Side-chain changes in a minibinder against a response regulatory domain

The target was a response regulatory domain-containing protein from Bacteria candidate phyla.

Target sequence: MSSISSRDDVFLGGVRVLVVDDSGPVRGLMTEILEQYGAAVTTVSSASEALEILAHERPDVLVSDLEMPDKDGYWLIGQIRGLPPWRGGATPAAALTGLTGPEERARILRAGFQYHIEKPVAPRKLAGIVAILAKAQSP

Starting binder sequence: PTPEAKREFELIKRIFRRLLKRMEREFRGGKLTRKDKLDLIAWLKAILAHMKELIGDEATGEDRALFERIEALIREVEEAAR

Co-folded model of the target and the binder:
Amino acid sequence: MSSISSRDDVFLGGVRVLVVDDSGPVRGLMTEILEQYGAAVTTVSSASEALEILAHERPDVLVSDLEMPDKDGYWLIGQIRGLPPWRGGATPAAALTGLTGPEERARILRAGFQYHIEKPVAPRKLAGIVAILAKAQSP
Amino acid sequence: PTPEAKREFELIKRIFRRLLKRMEREFRGGKLTRKDKLDLIAWLKAILAHMKELIGDEATGEDRALFERIEALIREVEEAAR
Repeated sequence: MSSISSRDDVFLGGVRVLVVDDSGPVRGLMTEILEQYGAAVTTVSSASEALEILAHERPDVLVSDLEMPDKDGYWLIGQIRGLPPWRGGATPAAALTGLTGPEERARILRAGFQYHIEKPVAPRKLAGIVAILAKAQSP
Repeated sequence: PTPEAKREFELIKRIFRRLLKRMEREFRGGKLTRKDKLDLIAWLKAILAHMKELIGDEATGEDRALFERIEALIREVEEAAR
């Protein structure tokens, strides 16, 4: 008999998520949250490493901080969107940031992110946004 | 609370138990920057408030003890961030 719980809640089984944040505690928190919903999570601490991992592992969803030293999340998404789709250029992406306000949200969306997630975020909301993004890969 | 809220509450409890173990290890290691501490405070407070909202007045004594432990950790990190 199949589990009814897998149909009633957010479930990320089979979804590969790349998390980019320079904060160790945030990377740990994101991993614990998303893994509890069934995701396979890879975390990196820099935008340069994220580009490398994205090309190699081809995650289904990117969740990236904006405020990172050296190369920020705006640099990262710009590099990604410059890639062809078959090299990850269309990877669905959310910005996870403490930066707020309509001008920052507009900038985030113009840069190529599909979602602006304000830090801090409730676990279910985070997982729900990732689920929506993972489905957006469907034509 | 609804069955969905109770399921989410139990899931968040599992997240927190693992997170607390990780944070105790990292905190003992002394590697947290000021930014890390402020981020951790903000996340702990938000998730704790969300847990209390989900369970309402059905929190058990064990649940309340967990809340108190999280609140104590928040206070420790706040003090360390000063």

Nothing here was measured experimentally; both the structures and the effects on binding were computational predictions.

The first variant carried E8->I in binder helix 1, and its predicted binding was severely impaired. Isoleucine lay against target R124 just as glutamate had, so the contacts alone did not explain the drop. A plausible reading is that the positively charged arginine favored an acidic neighbor over a greasy one. The starting design remained the reference, the best design so far.

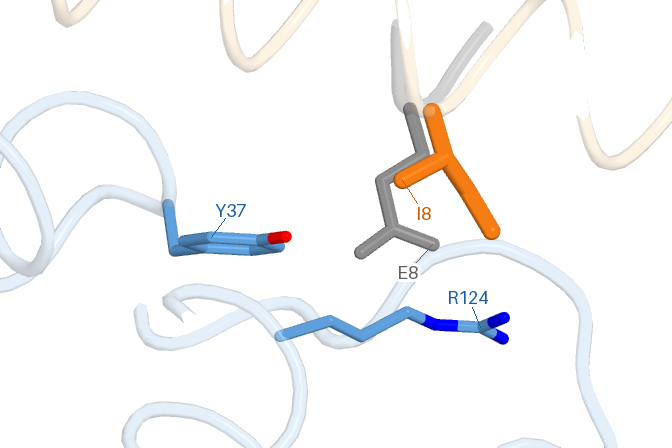
E8->I beside target Y37 and R124, with the old side chain in gray, the new one in orange and target residues in blue. Dashes in these pictures mark polar contacts in a single prediction; only those that persist from model to model count as bonds in the text.

With E8->G, predicted binding moved downward. Glycine had no side chain to reach target R124, and the losses spread: binder I12 and I47 both left target P123, and binder W43 left target L96. Removing the charge while making the helix more flexible may have unsettled the wider interface. E8 was retained.

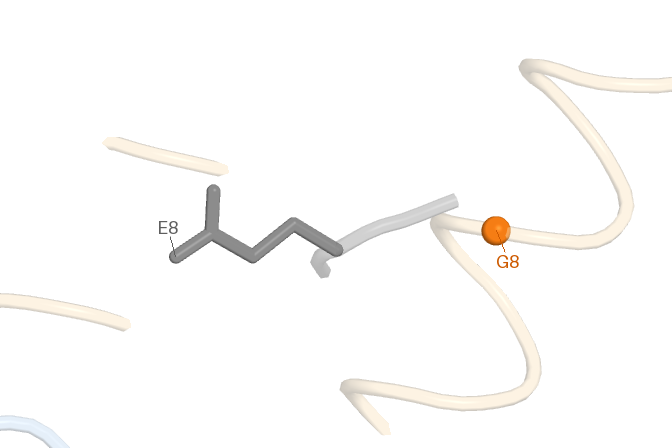
E8->G, with the old binder laid onto the new pose and no target residue near enough to draw.

The K35->R form, altered in binder helix 2, was predicted to grip the target about as tightly as the reference. Arginine preserved lysine's salt bridge to target D22 and added one to D65, but it also stayed near the positive charge of target K119. The extra ion pair brought no evident benefit, and the mutation was set aside.

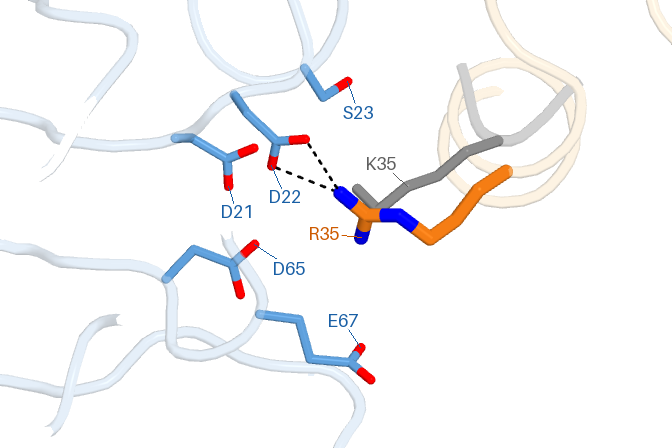
K35->R among target D21, D22, S23, D65 and E67.

In computed binding, the I12->L variant was essentially unchanged. Both isomers reached from helix 1 to rest on target P123. The proline ring apparently accepted a nonpolar partner of this size wherever the side chain branched. The reference kept I12.

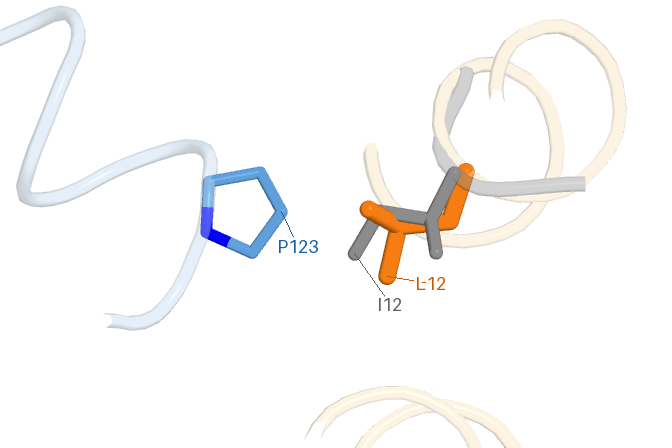
I12->L next to target P123.

For D36->F in helix 2, the binding prediction showed no real movement. Aspartate had hydrogen-bonded to target S23 and touched P25, whereas phenylalanine lay across D22, S23 and P25. Binder D39 took over the bond to the serine, and binder K35 was no longer close to target K119. These rearrangements may have roughly balanced out, and the mutation was not kept.

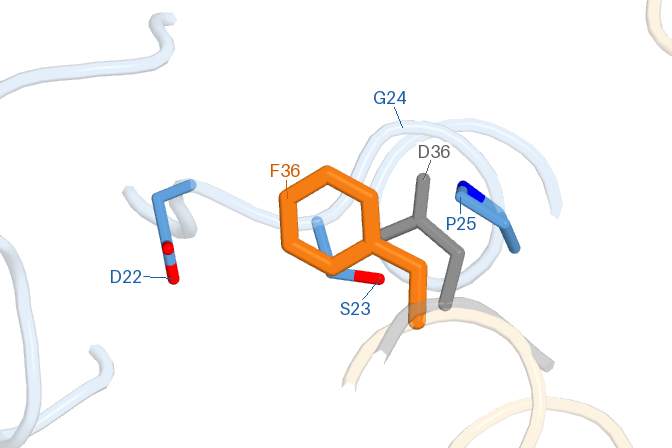
D36->F with target D22, S23, G24 and P25.

The L11->E form was expected to hold the target about as firmly as the reference. On helix 1, leucine had leaned on target Q36 and Y37. Glutamate stayed against Y37, hydrogen-bonded to it and formed a salt bridge with target R124. Binder R18 gained hydrogen bonds to target Q36 and the E32 backbone, but binder R7 now lay near the like charge of R124. That repulsion, or the cost of stripping water from polar groups, may have canceled the gains. The reference stood.

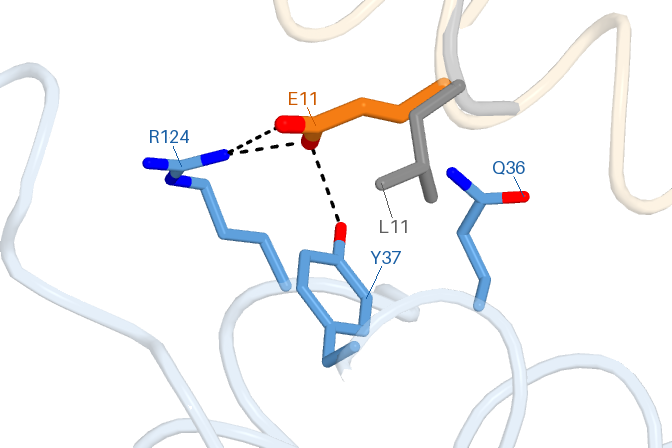
L11->E near target Q36, Y37 and R124.

Binding-wise, the K45->R variant was predicted to be about the same. Neither side chain made lasting contact with the target from this helix 2 position, and the charge was conserved, so the swap presumably had little to act on. K45 stayed.

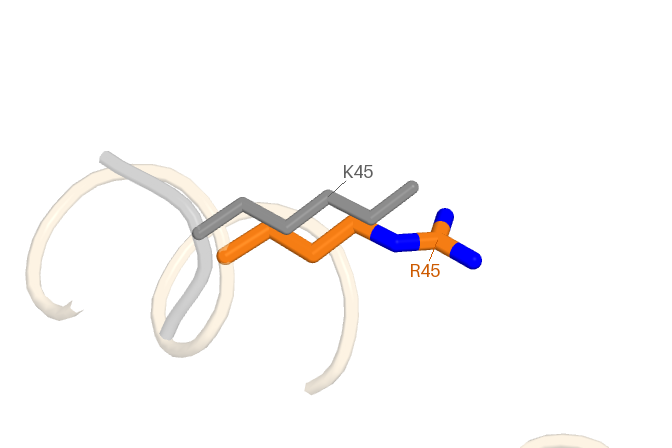
K45->R, with no target residue close enough to be shown.

The I47->Q mutation in helix 2 sent predicted binding downward. Isoleucine had nestled against target L29 and P123. Glutamine still met P123 and hydrogen-bonded to the backbone of target V121, but it gave up L29, while binder W43 lost target L96. The new bond probably could not repay the cost of placing a polar amide in nonpolar surroundings. The mutation was dropped.

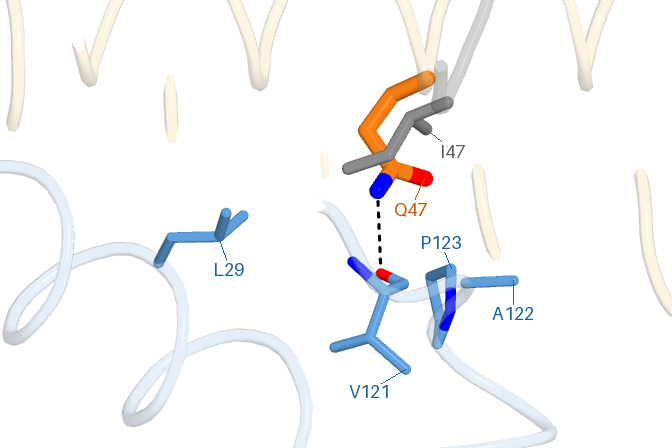
I47->Q with target L29, V121, A122 and P123.

The A46->F form was predicted to grip the target more tightly. From helix 2, alanine's methyl group had reached only target P120, whereas the phenyl ring extended along P120, V121 and A122. Covering more of this nonpolar loop was the likely source of the gain. This variant became the reference.

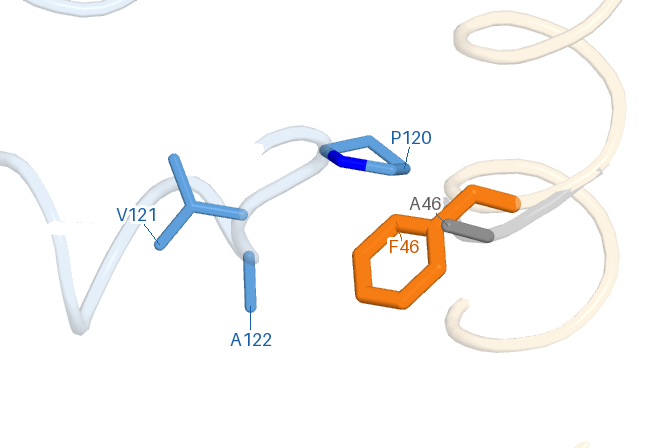
A46->F alongside target P120, V121 and A122.

On that background, the L11->T variant had improved computed binding. Threonine kept the contact with target Y37 and let go of Q36. The salt bridge from binder R7 to target D9, also seen in the starting design, reappeared. Since glutamate had made little difference here, threonine's compactness may have mattered more than its polarity, perhaps by letting helix 1 settle. The reference now carried A46->F/L11->T.

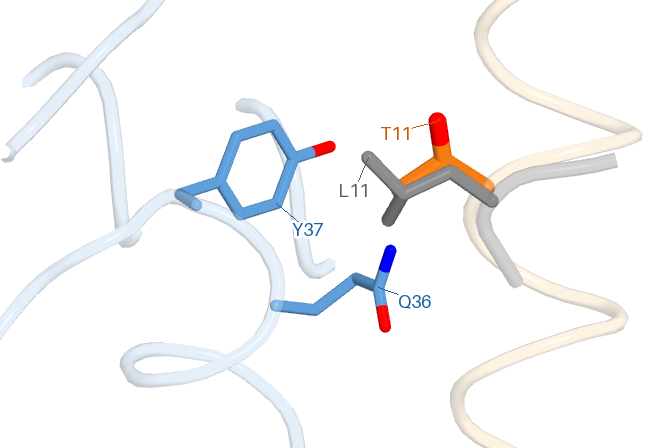
L11->T beside target Q36 and Y37.

With E8->D, predicted binding moved neither up nor down appreciably. The shorter aspartate still lay against target R124. Set beside the isoleucine and glycine variants, this suggested that negative charge mattered more than length at this position, although neither acid formed a salt bridge in the models. The reference kept glutamate.

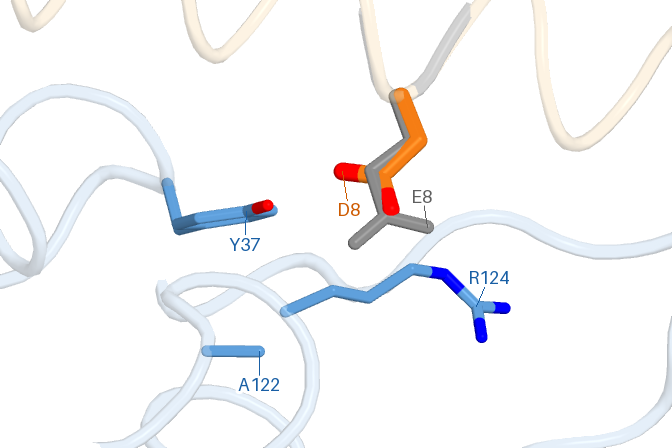
E8->D with target Y37, A122 and R124.

The L19->Y form, changed in helix 1, took a firmer hold on the target in the prediction. Leucine had touched only target L29. Tyrosine spread over G28, L29 and E32 and hydrogen-bonded to the backbone of target P25. Elsewhere, binder F16 met target L29 and binder D39 met V26, while binder D36 lost its bond to target S23 and binder I47 left L29. Lacking a side chain, G28 probably left room on the target helix for a flat ring with a polar tip. The reference became A46->F/L11->T/L19->Y.

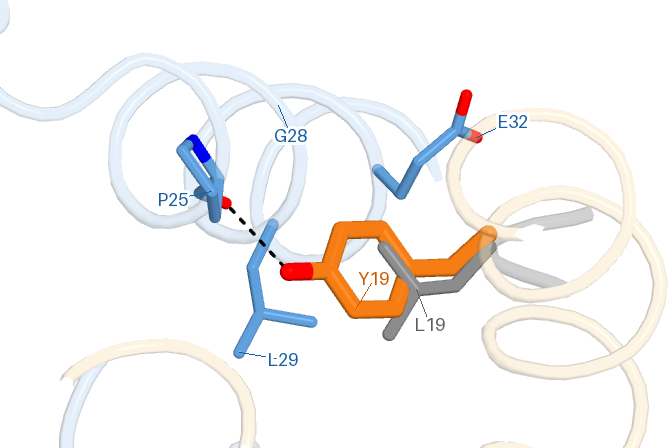
L19->Y against target P25, G28, L29 and E32.

In modelled binding, the R14->L variant was practically unchanged. In the reference, this helix 1 arginine only grazed target Q36, and leucine made fuller contact with it. A nonpolar group may have had little to gain from a polar glutamine, and the mutation was not carried forward.

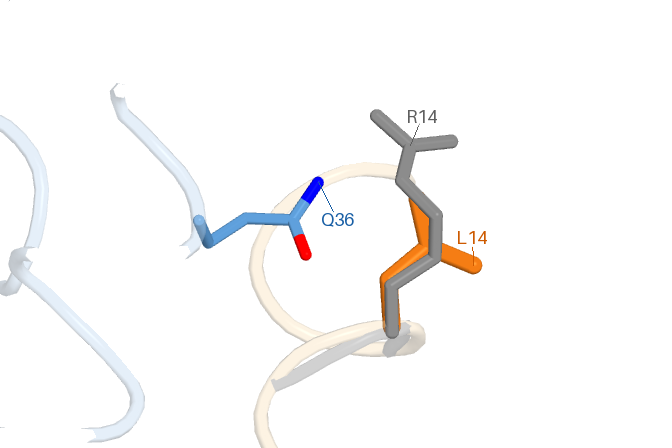
R14->L next to target Q36.

For A42->R in helix 2, predicted binding stayed about level. Alanine had just brushed target P120, and the longer arginine rested against it. Binder F46 already covered that proline, so further contact from a flexible, charged side chain may have added little. A42 was retained.

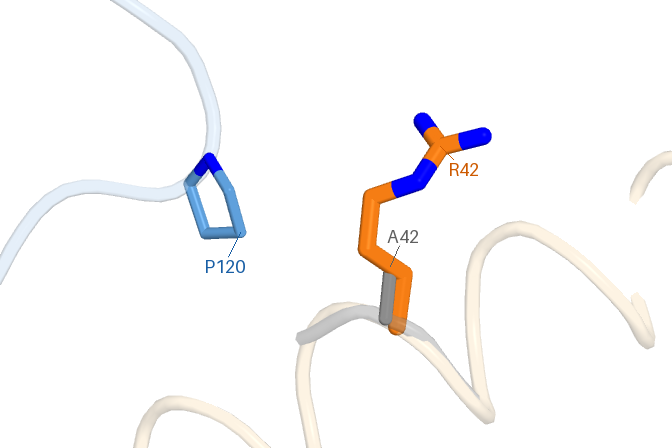
A42->R beside target P120.

The R7->H form was computed to grip the target about as tightly as the reference. Near the start of helix 1, arginine's salt bridge to target D9 gave way to a hydrogen bond and close contact from histidine. This loop aspartate seemed to accept either polar partner, and R7 stayed.

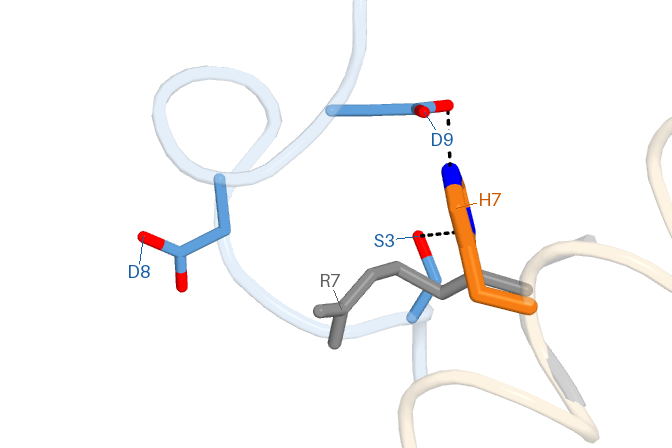
R7->H near target S3, D8 and D9.

The I47->V variant was likewise little changed in predicted binding. Isoleucine had rested on target P123, which the shorter valine scarcely reached. Together with the glutamine result, this suggested that nonpolar character mattered more than size, although the two mutations were made on different references. I47 was kept.

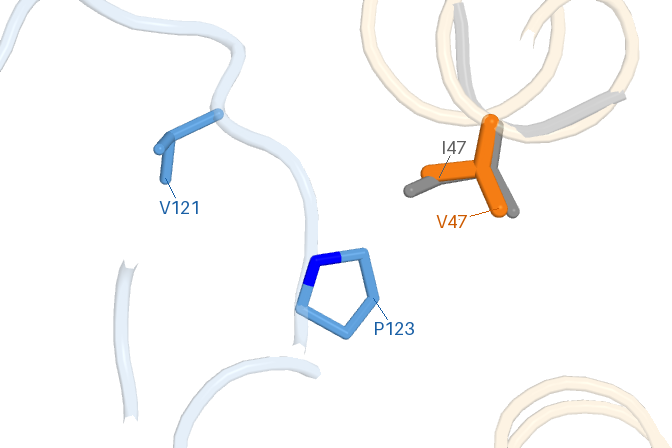
I47->V with target V121 and P123.

The best design overall was A46->F/L11->T/L19->Y. Its interface was modelled with confidence, and its predicted binding was far better than that of the starting design.

Final binder sequence: PTPEAKREFETIKRIFRRYLKRMEREFRGGKLTRKDKLDLIAWLKFILAHMKELIGDEATGEDRALFERIEALIREVEEAAR

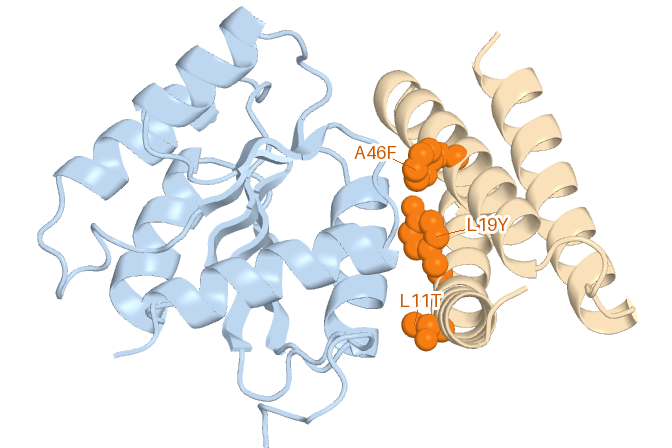
The whole final complex, with the target in pale blue, the binder in pale orange and the side chains that differ from the start as orange spheres.

The predictions favored a binder that covered the target helix around P25 to I33 and the nonpolar stretch from P120 to P123. Aromatic rings suited both surfaces: tyrosine at binder position 19, lying over target G28 and L29 and bonding to the backbone, and phenylalanine at 46, lying along the loop. Binder I15 and W43 spanned the two surfaces, though neither was varied. Around this core, the predictions favored aliphatic side chains at binder positions 12 and 47, a compact threonine at 11 beside target Y37, and an acidic residue at 8 beside target R124.

The changes to avoid, by the same predictions, were isoleucine or glycine in place of that acid and a polar glutamine at 47. The substitutions tried at binder positions 7, 14, 35, 36, 42 and 45 made little difference, even when they added a salt bridge or a closer contact.